# Side-chain replacements in a minibinder against bacteriohemerythrin

The target is a bacteriohemerythrin from a Gammaproteobacteria bacterium, a member of a family known for carrying oxygen at a di-iron center.

Target sequence: MTYIEWTDDFSTGITVIDAQHKRIIHYINQLTDAQKLNEPELTGEVLLNLIDYTLSHFAFEESLMEDAQYDAMSIHKKTHDSFRNKINSYQTRYSEGENISDELFQVLNVWLVSHIADDDNSYVPVVKKNIPNINTTDKDDWLKKKIQHFFSGGSK

The 92-residue minibinder starts as: SFSEKELEEMEEILLDIVDELDDSEDSYLIRFETFNFLNKAKKLKENKEDPEKEILKIFKKFLNFALKYGNFSKKLRKRIKKQIKKIEKKLQ

The two are predicted to dock like this:
């Protein structure tokens, strides 16, 4: 098991996405440390944090792709859905007493790192074009619109 | 369900938090956690008949995160603390 070092090859140039990707890599490296220590409780805790963060990150990307009108969004979302289905399967197996941590670690260390490096760049040029203030002092306009939309809503 | 005034107060404090965020990594984490709150609250509204208490619990969690990591003015920090206390009273 080796640590993953952040390099410029990971950078999308969308600062909020790069911050999220750096955090995911940090969690993967923490998981490597927990496995080296052979501490199952710590490994499980880090794994749950990484899973929660990754699922939230995918939701963020999907919202961004939708707002940018990324035409291949459905293809990209299918890869996220495949991961969501895997996580659901692992959660069920874990609740039934199975030790899934080594298997899930391999998925996260191999597939997730490759996904961040390659597939996330597919939407990046479209987002930069269609949400041009994503990296400027007006970058929070997108987030403010999300806030305003949530609270403008009609039901209950 | 939330009153119109309650929704306005929640919206205003979120907008004020976003207005004071800088370009630090902690502030980018707070931006992400703002989105997380909205997304989780939206799912609670879609999936539960009475999501109000659960939304308040995750809102309180977000406000505490923002207090811990945000570099906010004294005025905003006091407003966040006051909002947390309001939530705690309502959850009792």
């Amino acid at each position: 098991m080796t640590y993953i070092e952040w390099t410029d090859d990971f950078s999308t140039g969308i600062t909020v996405i790069d911050a999220q990707h750096k955090r995911i890599i940090h969690y993967i490296n923490q998981l490597t440390d927990a496995q080296k220590l052979n501490e199952p409780e710590l490994t499980g805790e880090v794994l749950l944090n990484l899973i929660d963060y990754t699922l939230s990150h995918f939701a963020f990307e999907e919202s961004l792709m939708e707002d940018a009108q990324y035409d291949a969004m459905s293809i990209h979302k299918k890869t996220h859905d495949s991961f969501r289905n895997k996580i659901n399967s692992y959660q069920t197996r874990y609740s039934e007493g199975e030790n899934i941590s080594d298997e899930l670690f391999q998925v996260l260390n191999v597939w997730l790192v490759s996904h961040i490096a390659d597939d996330d760049n597919s939407y990046v040029p479209v987002v930069k074009k269609n949400i041009p203030n994503i990296n400027t002092t007006d970058k929070d306009d997108w987030l403010k619109k999300k806030i305003q939309h949530f609270f403008s809503g009609g039901s209950k | 369900s939330f009153s119109e005034k309650e929704l306005e107060e929640m919206e205003e404090i979120l907008l004020d938090i976003v207005d004071e965020l800088d370009d630090s990594e902690d502030s980018y984490l707070i931006r992400f956690e703002t989105f997380n709150f909205l997304n989780k609250a939206k799912k609670l509204k879609e999936n539960k008949e009475d999501p109000e208490k659960e939304i308040l619990k995750i809102f309180k969690k977000f406000l505490n995160f923002a207090l811990k990591y945000g570099n906010f003015s004294k005025k905003l920090r006091k407003r966040i603390k006051k909002q947390i206390k309001k939530i705690e009273k309502k959850l009792q």

The site on the target is mostly helical. It brings together residues from T15 to K22, a helical face from Y53 to S63, loop residues from I134 to D141, and a stretch from W142 to F151 that mixes hydrophobic side chains with lysines. The binder meets it mainly with its first two helices.

All structures and outcomes here are computed by comparing predicted complexes, and none is measured. Each variant is made from, and judged against, the best design so far, called the parent sequence.

## 1. V18H and N36Y

Binder V18, on helix 1, lies against target D140, L143 and K144, while N36, on helix 2, hydrogen-bonds to target S56. With histidine and tyrosine in their places, computed binding goes down.

H18 reaches the backbone of target D140 with a hydrogen bond, and Y36 rests against target D52 and S56 without one. Either the lost bond to serine or a polar ring in place of valine could be the cost.

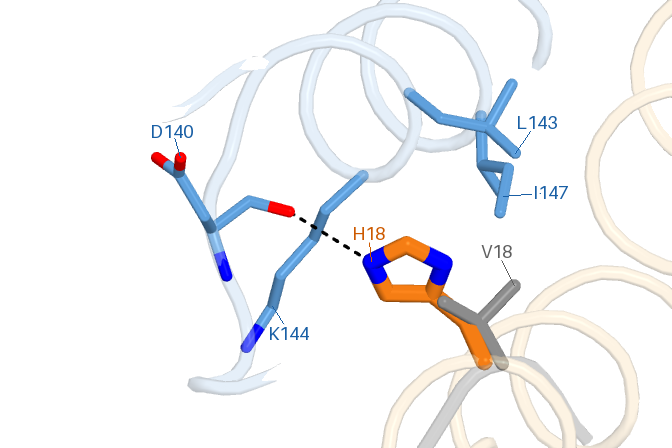
V18H, with the old side chain in gray, the new one in orange, and target D140, L143, K144 and I147 in blue. Here and below, any dashes link polar atoms that lie close in one sampled model; only those that persist from model to model count as bonds in the text.

## 2. L7S

Early in binder helix 1, L7 touches target F151. Replacing it with serine leaves predicted binding about the same, and the parent sequence stays.

The serine only grazes the ring. Binder M10, E11 and L14 also contact F151, which may make the leucine dispensable.

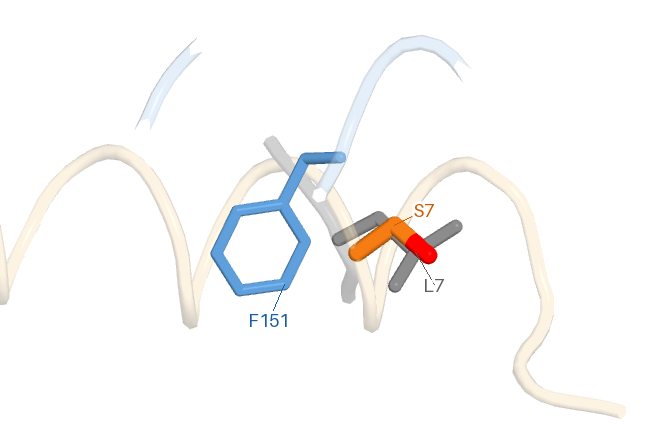
L7S beside target F151.

## 3. T34F and L38W

Two helix 2 residues become large aromatics: T34, which touches target L143 and I147, and L38, which touches target K146, I147 and F150. Predicted binding is far weaker.

Neither ring can be placed reliably, so there are no new contacts to interpret. Crowding against the target helix is plausible, though it cannot be assigned to either replacement alone.

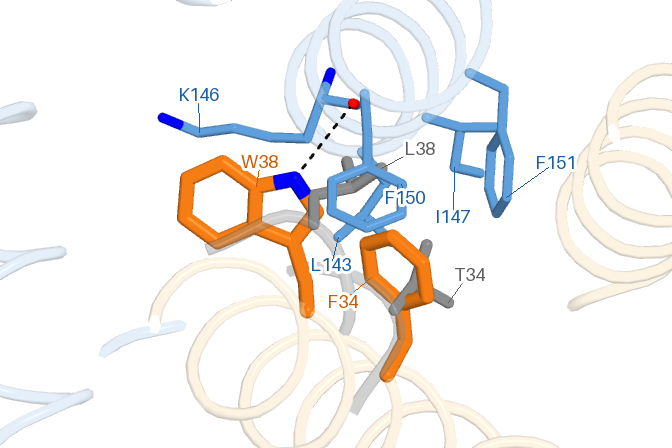
T34F and L38W with target L143, K146, I147, F150 and F151.

## 4. D23F and F35N

D23, in a binder loop, forms a salt bridge with target K139. F35, on helix 2, sits among target A59, F60, S63 and W142. Together, the two replacements are expected to hurt a great deal.

F23 finds no lasting partner. N35 keeps target W142 and hydrogen-bonds to K146, but leaves A59, F60 and S63. A small amide is probably a poor substitute for a ring in this largely nonpolar pocket, although the lost salt bridge may contribute.

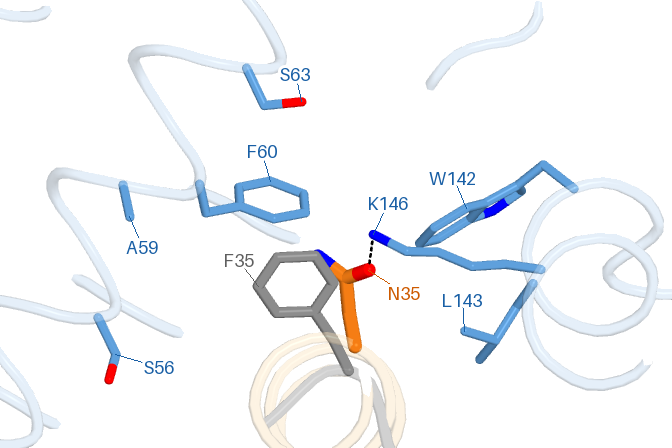
F35N among target A59, F60, S63, W142 and K146.

## 5. L38R

Binder L38, lying against target K146, I147 and F150, now changes alone, to arginine. Computed binding goes up, and this variant becomes the parent sequence.

R38 stays against target K146 and F150 and adds a hydrogen bond to the backbone of K156, the last residue of the target chain. Elsewhere, binder E11 gains target Q148, and binder N36 loses its bond to S56. Arginine's long stem may preserve enough of leucine's packing for the new bond to pay off, despite the positive charge of K146 nearby.

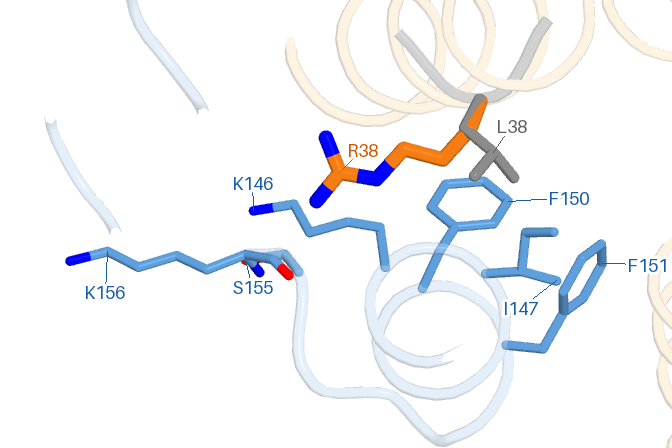
L38R with target K146, I147, F150 and K156.

## 6. T34I

Binder T34 touches target L143 and I147, and isoleucine exchanges its hydroxyl for an ethyl group. The result is weaker predicted binding.

I34 touches the same two residues, but binder V18 loses its contact with L143. The extra bulk may disturb the way the two binder helices share this surface.

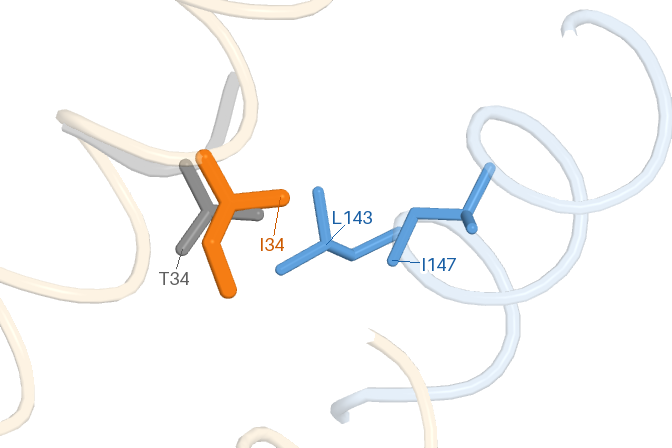
T34I next to target L143 and I147.

## 7. F35I

Isoleucine replaces the binder ring that sits among target A59, F60, S63 and W142, keeping the position hydrophobic. Computed binding drops sharply.

The placement of I35 is too uncertain to describe. Since this is a single replacement, it suggests that hydrophobicity is not enough here, and that the pocket needs the reach or flat shape of phenylalanine.

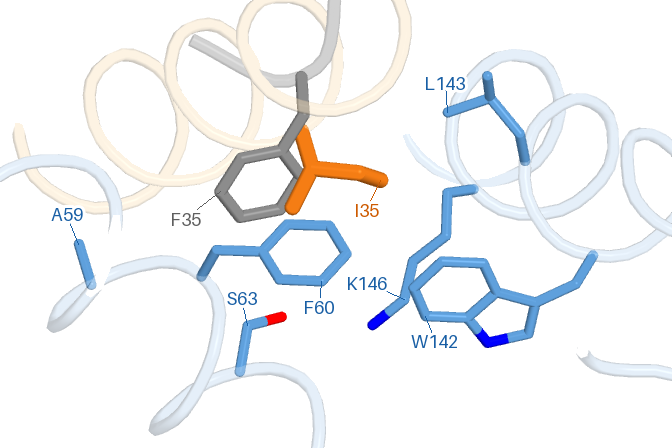
F35I with target A59, F60, S63 and W142.

## 8. F32E

On helix 2, F32 nestles against target Q20, Y53, S56 and H57. A glutamate here is expected to hurt badly.

E32 hydrogen-bonds to target Q20 and Y53 but no longer touches H57. Those bonds apparently cannot repay the loss of aromatic packing and the cost of drawing a charged group partly out of water.

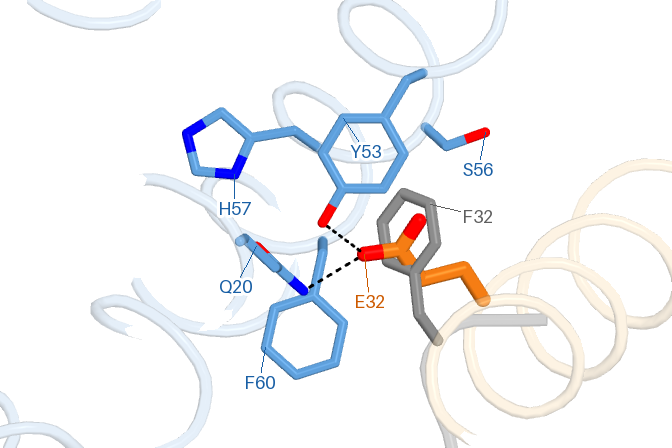
F32E among target Q20, Y53, S56, H57 and F60.

## 9. E11V

E11, on helix 1, contacts target Q148 and F151 in the parent sequence. With valine, computed binding is essentially unchanged, and the replacement is not kept.

V11 retains F151 and gives up Q148, so the glutamate's charge seems to add little in this setting.

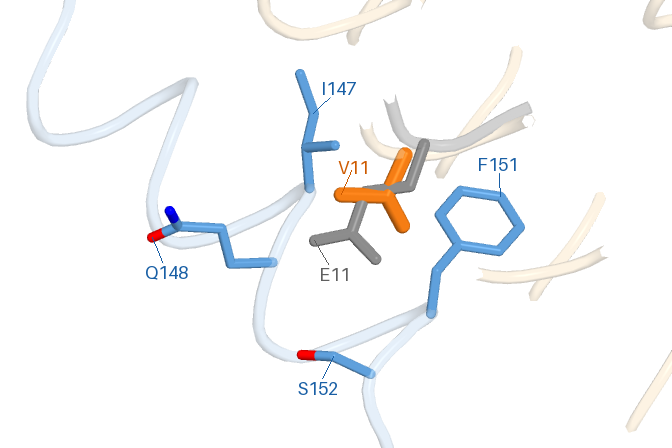
E11V near target I147, Q148, F151 and S152.

## 10. R31Y

R31, on helix 2, forms a salt bridge with target D140 and touches L143, while lying close to the like charge of K139. Tyrosine makes predicted binding stronger and joins R38 in the parent sequence.

Y31 contacts target V16, F60, I134, N135, D141 and L143, with hydrogen bonds to D141 and to the backbones of N135 and L143. The salt bridge to D140 goes, as does the one between binder D23 and target K139. The likely advantage is a ring that fits where the target's helices and loop meet while also serving the polar groups there.

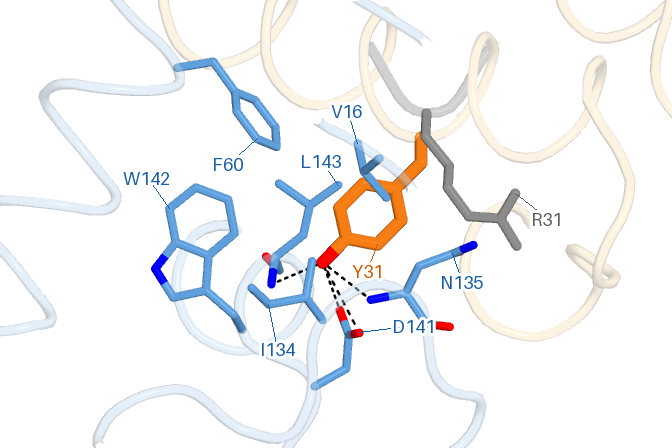
R31Y with target V16, F60, I134, N135, D141 and L143.

## 11. F32W

Binder F32, now touching target Q20, Y53, S56, H57 and F60, is enlarged to tryptophan. Computed binding goes down by a large margin.

W32 keeps all those partners and even adds a hydrogen bond to S56. However, binder Y31 loses target I134 and its bond to the N135 backbone, and binder Y28 also loses N135. The larger ring may fit only by shifting its neighbors away from the target loop.

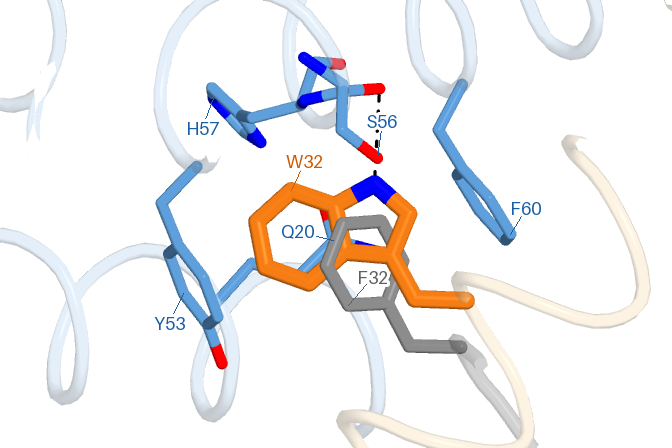
F32W among target Q20, Y53, S56, H57 and F60.

## 12. F32M

The same phenylalanine, beside target Y53, H57 and F60, becomes a flexible methionine. Predicted binding is weaker.

M32 reaches the same target residues as the ring, although binder Y28 loses target N135 and Y31 loses I134. The penalty is milder than with glutamate or tryptophan, consistent with a pocket that prefers a nonpolar group of about phenylalanine's size, ideally a flat one.

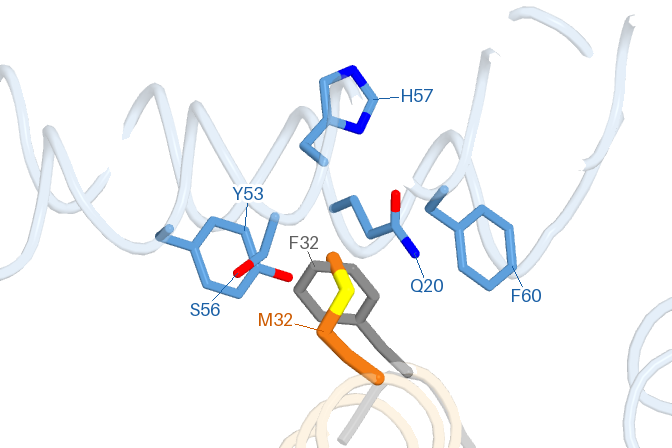
F32M with target Q20, Y53, S56, H57 and F60.

## 13. E11M and T34I

In the current parent sequence, binder E11 touches target I147 and Q148 and hydrogen-bonds to the backbone of H149, while binder T34 touches target L143. Replacing both sends computed binding far down.

M11 settles against target F151, and I34 trades L143 for I147. Binder Y28 loses target A19 and N135, and Y31 loses I134. T34I is the likelier culprit because it was unfavorable alone, but that was in a different parent sequence and may not account for the whole drop.

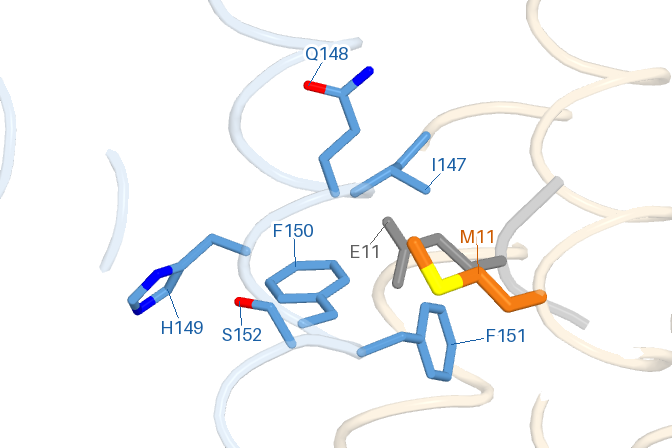
E11M near target I147, Q148, H149 and F151.

## 14. E11M and R38L

Methionine again replaces binder E11, which contacts target I147, Q148 and H149. Alongside it, binder R38, which lies against target K146 and F150 and hydrogen-bonds to the K146 backbone, reverts to leucine. The pair is expected to help, and both replacements enter the parent sequence.

M11 touches target F151, and L38 covers K146, I147 and F150 without placing a positive charge beside the lysine. Binder V18, Y31 and T34 pick up target L143, W142 and I147, respectively. A more continuous hydrophobic face may explain the gain, but neither replacement is isolated. Arginine was favored over leucine before Y31 and M11 arrived, so the preference at 38 may depend on its surroundings, or M11 may be carrying the pair.

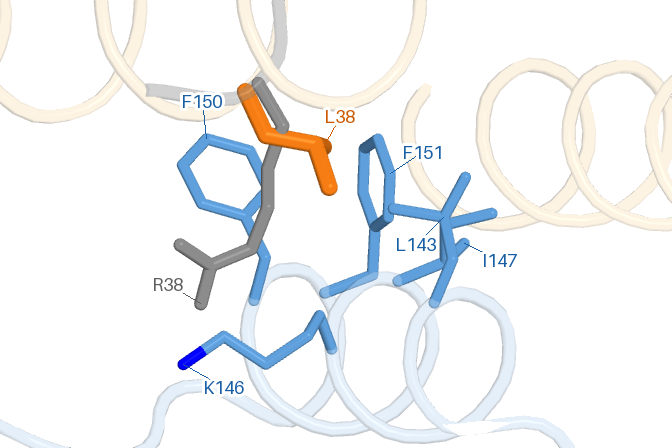
R38L with target L143, K146, I147, F150 and F151.

## 15. F35V

Binder F35, still among target A59, F60, S63 and W142, is shortened to valine. Predicted binding becomes much weaker.

V35 reaches only F60, and binder Y31 loses its hold on target I134 and N135. As with isoleucine, a branched aliphatic side chain seems unable to fill the pocket, and the ring may also help keep Y31 seated.

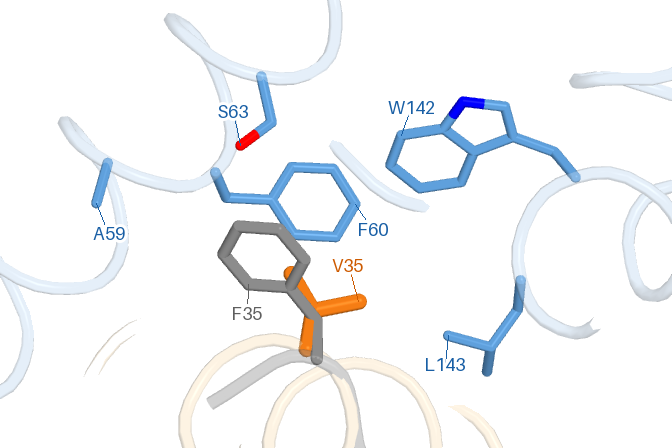
F35V among target A59, F60, S63, W142 and L143.

## 16. L38F

Phenylalanine replaces binder L38, which contacts target K146, I147 and F150. Computed binding falls, so leucine stays.

Despite its size, F38 touches only K146. Binder V18 also loses target L143, and T34 loses I147. A rigid ring probably follows this surface less well than leucine or arginine can.

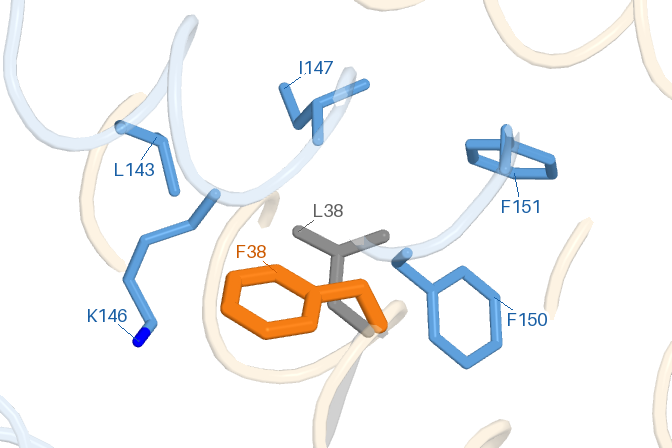
L38F with target L143, K146, I147, F150 and F151.

## What the target asks of a binder

The best design is variant 14, which differs from the start by E11M and R31Y. Its predicted binding is far stronger than that of the starting design, and its interface is modelled with confidence.

Final sequence: SFSEKELEEMMEILLDIVDELDDSEDSYLIYFETFNFLNKAKKLKENKEDPEKEILKIFKKFLNFALKYGNFSKKLRKRIKKQIKKIEKKLQ

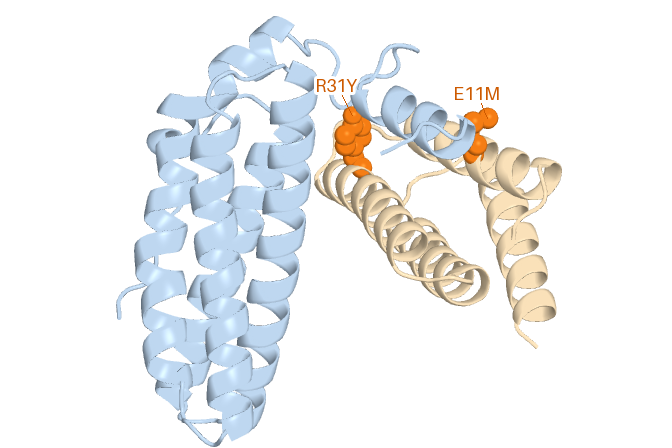
The final complex, with the target in pale blue, the binder in pale orange, and the E11M and R31Y side chains as orange spheres.

The predictions favor an interface built on three aromatic residues of binder helix 2. Tyrosine at 31 combines packing with hydrogen bonds where the target's loop meets its helices. Phenylalanine at 32 fits against target Y53, H57 and F60 better than glutamate, methionine or tryptophan. Phenylalanine at 35 spans target A59, F60, S63 and W142, where isoleucine and valine are both heavily disfavored.

Around this core, the predictions favor moderately sized, mostly nonpolar side chains along the target helix from L143 to F151. That means a small threonine at binder position 34, and leucine at 38 paired with methionine at 11, although arginine at 38 is favored in the starting context. Binder L14, L15 and V18 also line this helix and D19 forms a salt bridge with target K144, but none of them is tested alone. Position 7 tolerates serine, and 11 tolerates valine.

The predictions argue against extra bulk at 34, an aromatic ring at 38, and giving up either core phenylalanine, even for a side chain that adds hydrogen bonds.